The target is a ribbon-helix-helix domain-containing protein from Alphaproteobacteria. Its site is mostly helical, with adjoining loops, and the binder is a 92-residue minibinder that meets it through its second and third helices.

Target sequence: MDQVAFDPTVRKRSVTIAGHRTSVSLEEPFWDALKDLAKARGQSVNDMVTEIDAGRSGNLSSAIRIKVLEAYREAPSYKESRRRVG

Starting binder sequence: PLPLSEAGKKLPKEKRDFIRDIAEVIALMLREFARRFRKGARKKGMSEQEMKEFLYNIFGKPVAKDFLKLQGGSKADVDIALDLVKKLFVDQ

The two are predicted to dock like this:
Amino acid sequence: MDQVAFDPTVRKRSVTIAGHRTSVSLEEPFWDALKDLAKARGQSVNDMVTEIDAGRSGNLSSAIRIKVLEAYREAPSYKESRRRVG
Amino acid sequence: PLPLSEAGKKLPKEKRDFIRDIAEVIALMLREFARRFRKGARKKGMSEQEMKEFLYNIFGKPVAKDFLKLQGGSKADVDIALDLVKKLFVDQ
Repeated sequence: MDQVAFDPTVRKRSVTIAGHRTSVSLEEPFWDALKDLAKARGQSVNDMVTEIDAGRSGNLSSAIRIKVLEAYREAPSYKESRRRVG
Repeated sequence: PLPLSEAGKKLPKEKRDFIRDIAEVIALMLREFARRFRKGARKKGMSEQEMKEFLYNIFGKPVAKDFLKLQGGSKADVDIALDLVKKLFVDQ
């Protein structure tokens, strides 16, 4: 009962990257997934966003969505389902 | 596995396999989002089908576009992938 209701709207949030505040517009479920990923890795969200920003070739919101999708793609359960002999 | 669109069937095998892989992982992501969203959607009077179409349009389309564009994919590649995501998630 501790989880806040899922809010799918796009939110503009400020993040700090290398000492500079930057605005990012991103859908709330992607923010939630990014927070979960950062926690799993023992990183702050700002640190993870900073790493994503340093390696990106597109806009930051897009890079974050891609990072979230890649986390699902790398999950052991997904990778195991893809290794079937068939 | 579900068939690609006619445009998708014309792609080289390597690209077909990649697009299918991406569509399948997007469908997985959307099923997880649906699991979290379903209670709230029901409270707002959304049917299951309306919720799936909402999640597909709001989360599936942007991430497919972003990911495939980063990999050098065309708009046609994105459309092929999204057609398959719709079959895997919305139409199920």

All structures and outcomes here come from computed predictions and comparisons between them, and none is measured. Every replacement is made in the binder, and each variant is judged against the parent sequence, the best design so far, which changes only when a variant beats it.

Problem: Does the variant with aspartate 21 to glutamate and arginine 36 to lysine enhance binding to the target?

Solution: No, predicted binding is about the same. Binder Glu21 keeps the salt bridge to target Arg73, but stops hydrogen bonding to Tyr78 and merely rests against Arg82. Binder Lys36 still pairs with target Asp36. Both replacements preserve charge, which may explain the tolerance.

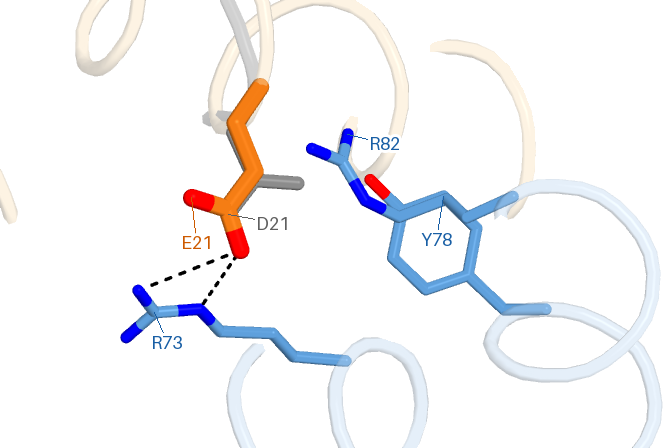
Aspartate 21 to glutamate, with the old side chain gray, the new one orange, and target Arg73, Tyr78 and Arg82 blue. These views use one predicted model apiece and draw its polar contacts as dashes; the text counts only contacts that most of the models share.

Problem: Does aspartate 66 to glutamate help or hurt?

Solution: It hurts badly in the prediction. Binder Asp66 hydrogen bonds to target Ser62, forms a salt bridge with Arg65 and touches Ile66. With glutamate, the binder cannot be placed reliably. Since the charge is unchanged, this spot probably needs the shorter reach of aspartate.

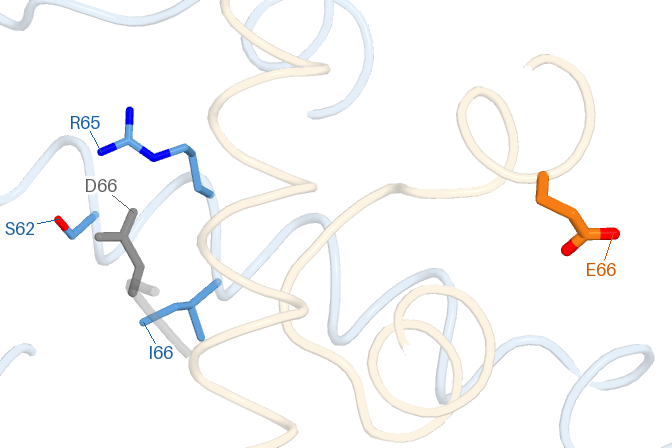
Aspartate 66 to glutamate, overlaid on the parent's pose, with target Ser62, Arg65 and Ile66.

Problem: If we swap in leucine 28 to phenylalanine and glutamate 32 to aspartate, does the binder hold on any differently?

Solution: Yes, it is predicted to hold on better, and both replacements enter the parent sequence. Binder Phe28 keeps leucine's contacts with target Tyr72 and Tyr78 and also reaches Ser77, while binder Asp32 adds a hydrogen bond to Tyr72. Either gain could contribute, apparently outweighing the looser hold of binder Asp21 and Ile22 on target Arg73.

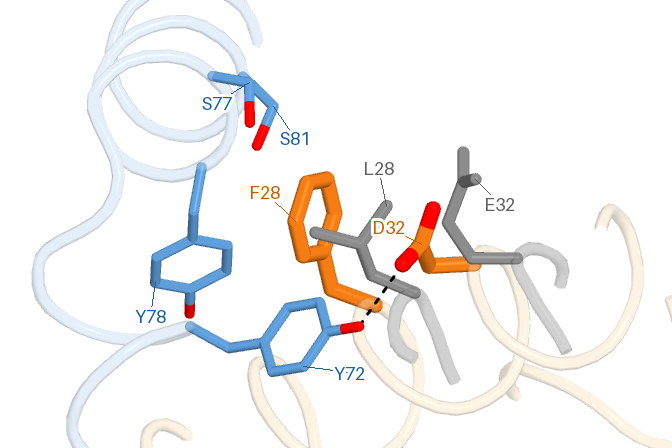
Leucine 28 to phenylalanine and glutamate 32 to aspartate, with target Tyr72, Ser77, Tyr78 and Ser81.

Problem: Assuming a variant with isoleucine 26 to lysine and phenylalanine 59 to asparagine were built, would it beat the parent sequence?

Solution: Probably not; it is expected to fall far short. In the parent, binder Ile26 lies against target Leu69, and binder Phe59 against target Glu27, Pro29 and Phe30. The variant has no dependable docking arrangement. A charge beside leucine is a plausible cause, though the replacements are not separated.

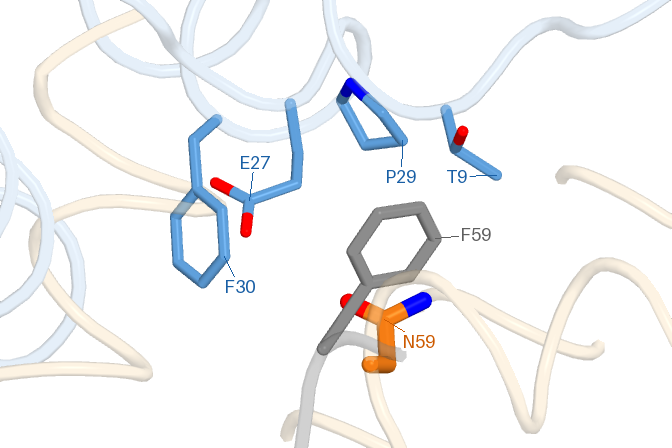
Phenylalanine 59 to asparagine, overlaid on the parent's pose, with target Thr9, Glu27, Pro29 and Phe30.

Problem: Is isoleucine 58 to histidine bad news for binding?

Solution: No, it is very good news: predicted binding improves greatly, and His58 joins the parent sequence. Old and new side chains alike only graze target Glu27, so the contacts do not explain the gain.

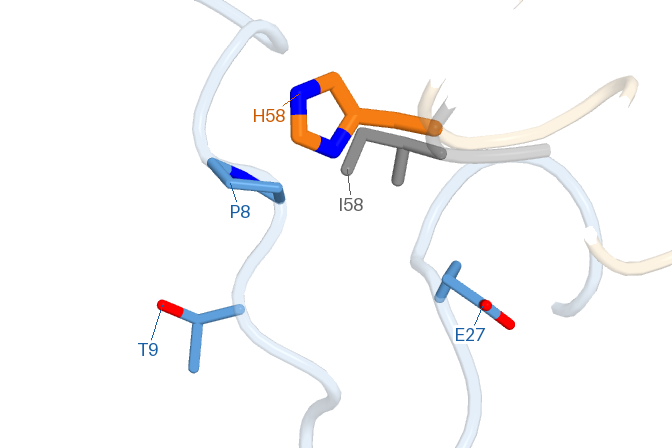
Isoleucine 58 to histidine, with target Pro8, Thr9 and Glu27.

Problem: Does the phenylalanine 54 to alanine variant enhance binding?

Solution: No, modelled binding is essentially unaltered. Alanine gives up the ring's contact with target Pro8 but still touches Phe6. The large side chain seems dispensable beside this target loop.

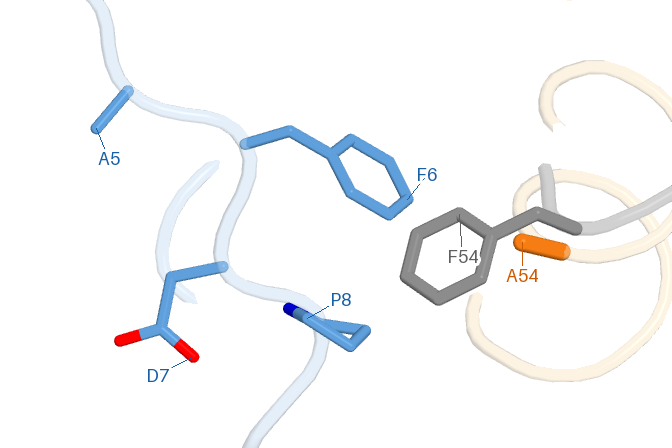
Phenylalanine 54 to alanine, with target Ala5, Phe6, Asp7 and Pro8.

Problem: Does isoleucine 22 to lysine help or hurt?

Solution: It hurts predicted binding. Binder Ile22 hardly reaches target Arg73, whereas lysine brings a positive charge close to that arginine. Repulsion is the likely cost, even from a position that makes little contact.

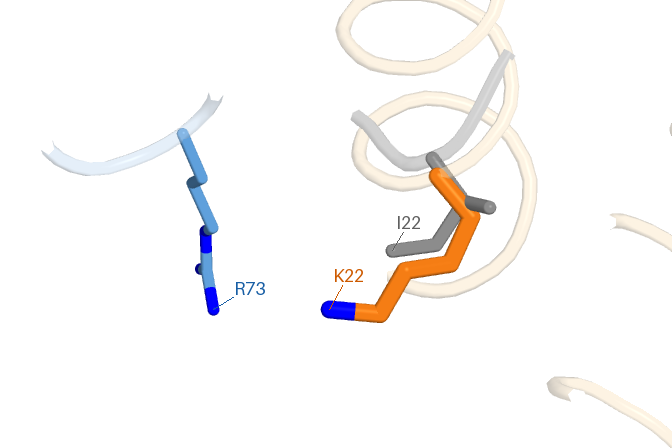
Isoleucine 22 to lysine, with target Arg73.

Problem: With phenylalanine 37 to histidine and phenylalanine 54 to glutamate, does the binder hold on any differently?

Solution: Yes, its computed hold weakens. Both positions still touch target Phe6, but binder residue 37 loses target Pro29 and binder residue 54 loses target Pro8. Alanine at 54 also loses Pro8, without penalty, so the cause may be the change at 37, the new charge beside a nonpolar patch, or both.

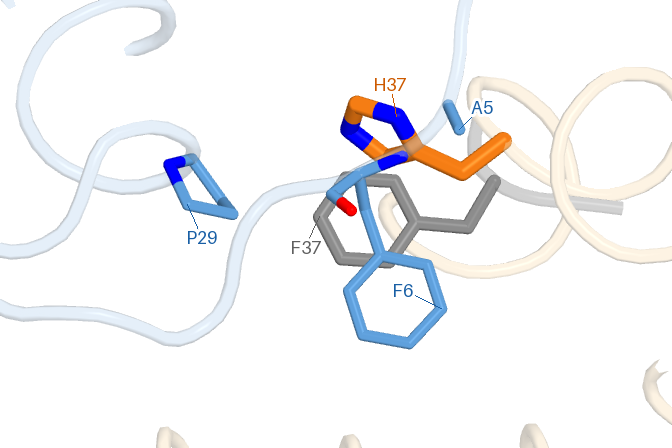
Phenylalanine 37 to histidine, with target Ala5, Phe6 and Pro29.

Problem: Would a variant with isoleucine 26 to phenylalanine and methionine 29 to phenylalanine beat the parent sequence?

Solution: Probably not; it is predicted to fall far behind. The ring at 26 adds target Phe30, and the ring at 29 adds target Pro29 and Val68. However, binder Val25 loses target Leu69, and binder Phe33 loses target Phe30 and Tyr72. The extra bulk appears to displace neighbours that already fit.

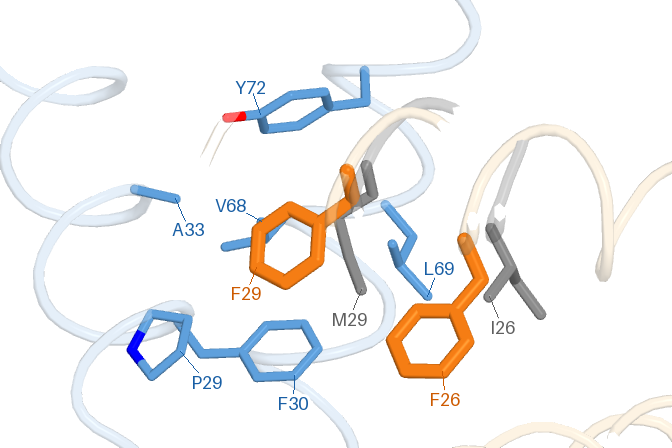
Isoleucine 26 to phenylalanine and methionine 29 to phenylalanine, with target Pro29, Phe30, Val68, Leu69 and Tyr72.

Problem: Are valine 25 to alanine and phenylalanine 33 to isoleucine bad news for binding?

Solution: Yes, very bad news in the prediction. Binder Ala25 keeps target Arg73 and Tyr78 but no longer reaches Leu69 or Tyr72. Binder Ile33 keeps target Pro29 but loses Phe30 and Tyr72. Together, the smaller side chains probably leave the hydrophobic centre underfilled.

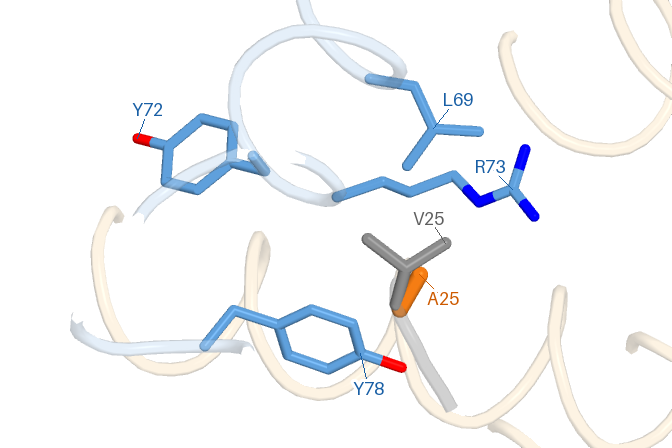
Valine 25 to alanine, with target Leu69, Tyr72, Arg73 and Tyr78.

Problem: Does the phenylalanine 28 to arginine variant enhance binding?

Solution: No, it reduces predicted binding. Binder Phe28 spans target Tyr72, Ser77 and Tyr78, while arginine retains only Tyr78. Binder Met29 and Phe33 also lose target Leu69 and Tyr72, respectively. A ring seems to suit these tyrosines better than a flexible, charged chain.

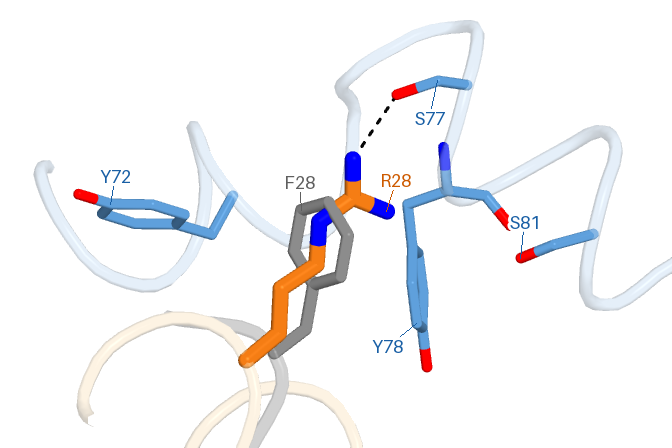
Phenylalanine 28 to arginine, with target Tyr72, Ser77, Tyr78 and Ser81.

Problem: Do aspartate 21 to glutamate and phenylalanine 33 to methionine help or hurt?

Solution: They hurt modelled binding severely. Binder residue 21 shifts its salt bridge from target Arg82 to Arg73, and binder Met33 keeps target Pro29 and Phe30 but loses Tyr72. Glutamate 21 is tolerated in the first variant, so suspicion falls on the lost ring, although that comparison involves another parent and another accompanying replacement.

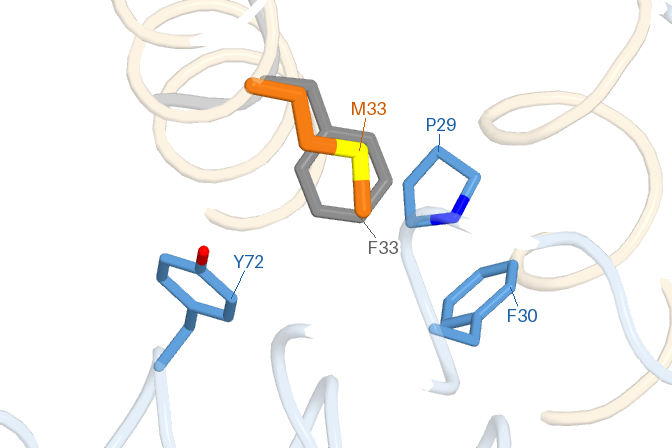
Phenylalanine 33 to methionine, with target Pro29, Phe30 and Tyr72.

Problem: If we swap in isoleucine 26 to glutamine, does the binder hold on any differently?

Solution: Yes, it is predicted to lose much of its hold. Both side chains touch target Leu69, so the contacts alone do not show why. Glutamine may pay for burying a polar amide against a leucine side chain that offers no hydrogen bond.

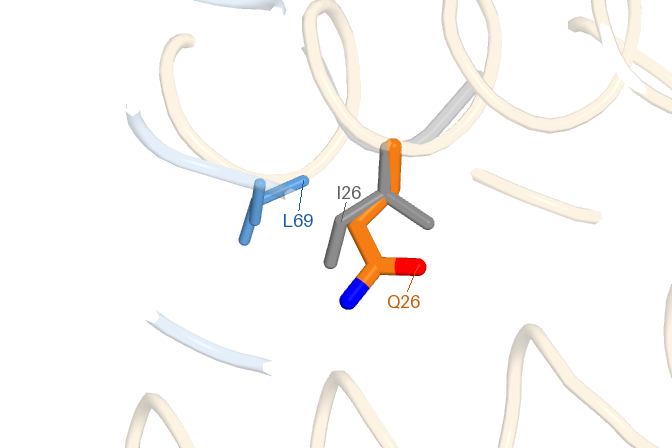
Isoleucine 26 to glutamine, with target Leu69.

Problem: If built, would a variant with phenylalanine 28 to glutamine and phenylalanine 67 to tryptophan outdo the parent sequence?

Solution: Probably not; its expected binding is far weaker. Binder Gln28 loses target Tyr72 and only brushes Ser77 and Tyr78. Binder Trp67 keeps target Ile66 and Leu69 and adds Arg73. A cost from losing the ring at 28 would agree with the arginine variant, but tryptophan's bulk may also contribute.

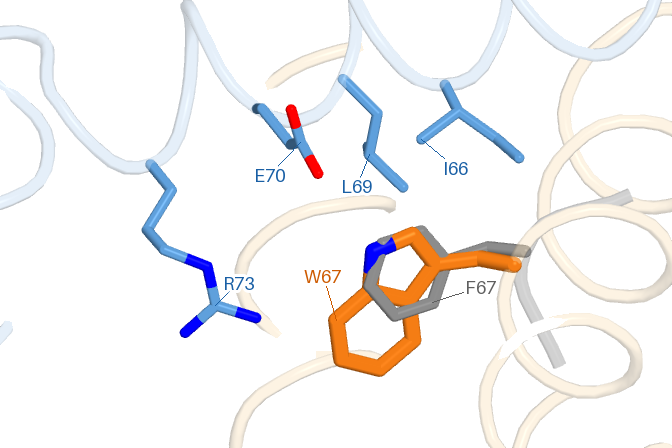
Phenylalanine 67 to tryptophan, with target Ile66, Leu69, Glu70 and Arg73.

Problem: Is glutamate 24 to asparagine bad news for binding?

Solution: No, the prediction is neither good nor bad. The salt bridge from binder residue 24 to target Arg82 gives way to a hydrogen bond and packing, and binder Asp21 loses its own bridge to that arginine. Neutral polar contact appears sufficient here.

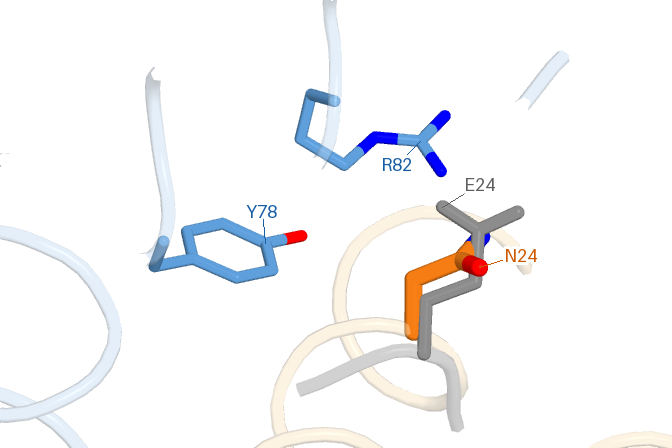
Glutamate 24 to asparagine, with target Tyr78 and Arg82.

Problem: Does the variant with alanine 41 to leucine and methionine 46 to alanine enhance binding?

Solution: No, computed binding stays about level. Both positions lose steady contact with target Phe6, as does binder Phe54. These particular contacts with the target loop seem to contribute little.

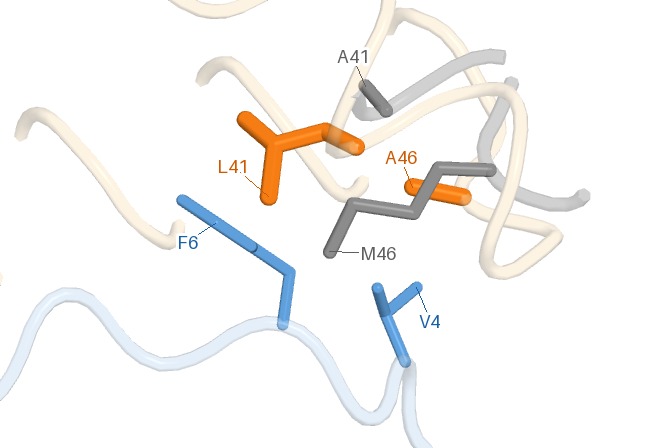
Alanine 41 to leucine and methionine 46 to alanine, with target Val4 and Phe6.

Problem: Do lysine 44 to arginine and phenylalanine 54 to tyrosine help or hurt?

Solution: They hurt predicted binding. Binder Lys44 has no lasting target contact, whereas arginine lies against target Phe6 and hydrogen bonds to its backbone. Binder Tyr54 keeps the contacts with target Phe6 and Pro8. These contacts leave the decline unexplained.

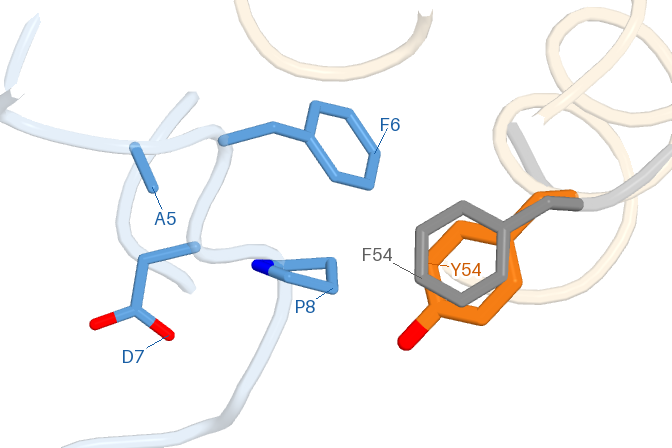
Phenylalanine 54 to tyrosine, with target Ala5, Phe6, Asp7 and Pro8.

Problem: With phenylalanine 54 to alanine and phenylalanine 59 to serine, does the binder hold on any differently?

Solution: Yes, it is predicted to hold on better, and both replacements are kept. Binder Ala54 now only skims target Phe6 and Pro8, and binder Ser59 keeps target Phe30 while giving up Glu27 and Pro29. Elsewhere, binder Phe33 gains target Ala33, binder Phe37 gains target Glu28, and binder Arg36 hydrogen bonds to target Tyr72. Alanine 54 alone is neutral in the same parent, which points to serine 59, at least in this pairing. Less bulk may let the binder's second helix settle closer.

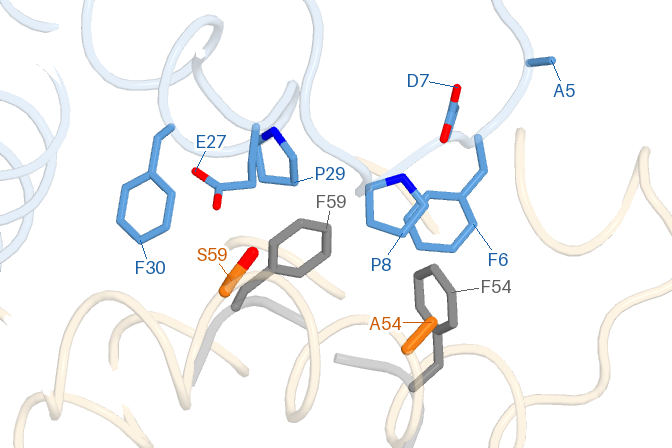
Phenylalanine 54 to alanine and phenylalanine 59 to serine, with target Phe6, Pro8, Glu27, Pro29 and Phe30.

This last variant is the best overall, carrying Phe28, Asp32, Ala54, His58 and Ser59. It is predicted to bind far better than the starting design, with a confidently modelled interface.

Final binder sequence: PLPLSEAGKKLPKEKRDFIRDIAEVIAFMLRDFARRFRKGARKKGMSEQEMKEALYNHSGKPVAKDFLKLQGGSKADVDIALDLVKKLFVDQ

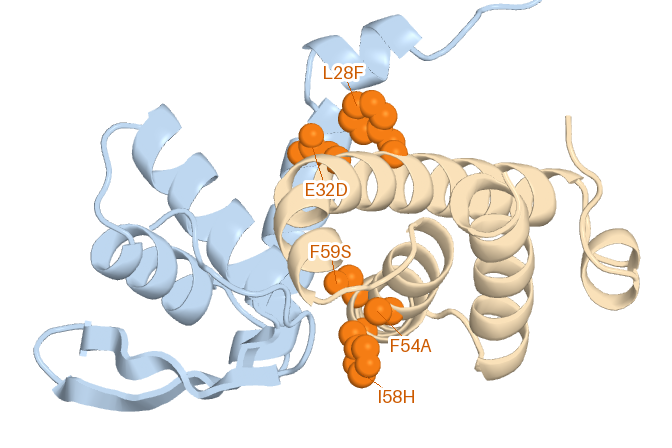
The final complex, with the target pale blue, the binder pale orange, and side chains that differ from the start as orange spheres.

The predictions favor a closely fitted hydrophobic face against target Phe30, Leu69, Tyr72 and Tyr78. On the binder, that means branched nonpolar Val25 and Ile26, flexible Met29, and aromatic Phe28 and Phe33, with Asp32 alongside to hydrogen bond to target Tyr72. On the binder's third helix, they favor short, acidic Asp66 against target Ser62 and Arg65, with Phe67 retained over target Ile66 and Leu69. They also favor histidine at binder position 58, which touches target Pro8 and Thr9 in the final complex, and a small serine at 59 paired with alanine at 54. Binder positions 24, 41 and 46 appear more forgiving.

The changes to avoid in the binder, by the same predictions, are a longer acid at 66, a positive charge at 22, and polar or charged side chains at 26 or 28. Enlarging 26 and 29 together or shrinking 25 and 33 together also fares poorly. Added contacts alone do not ensure better predicted binding, and this target appears to reward side chains of matching size and polarity.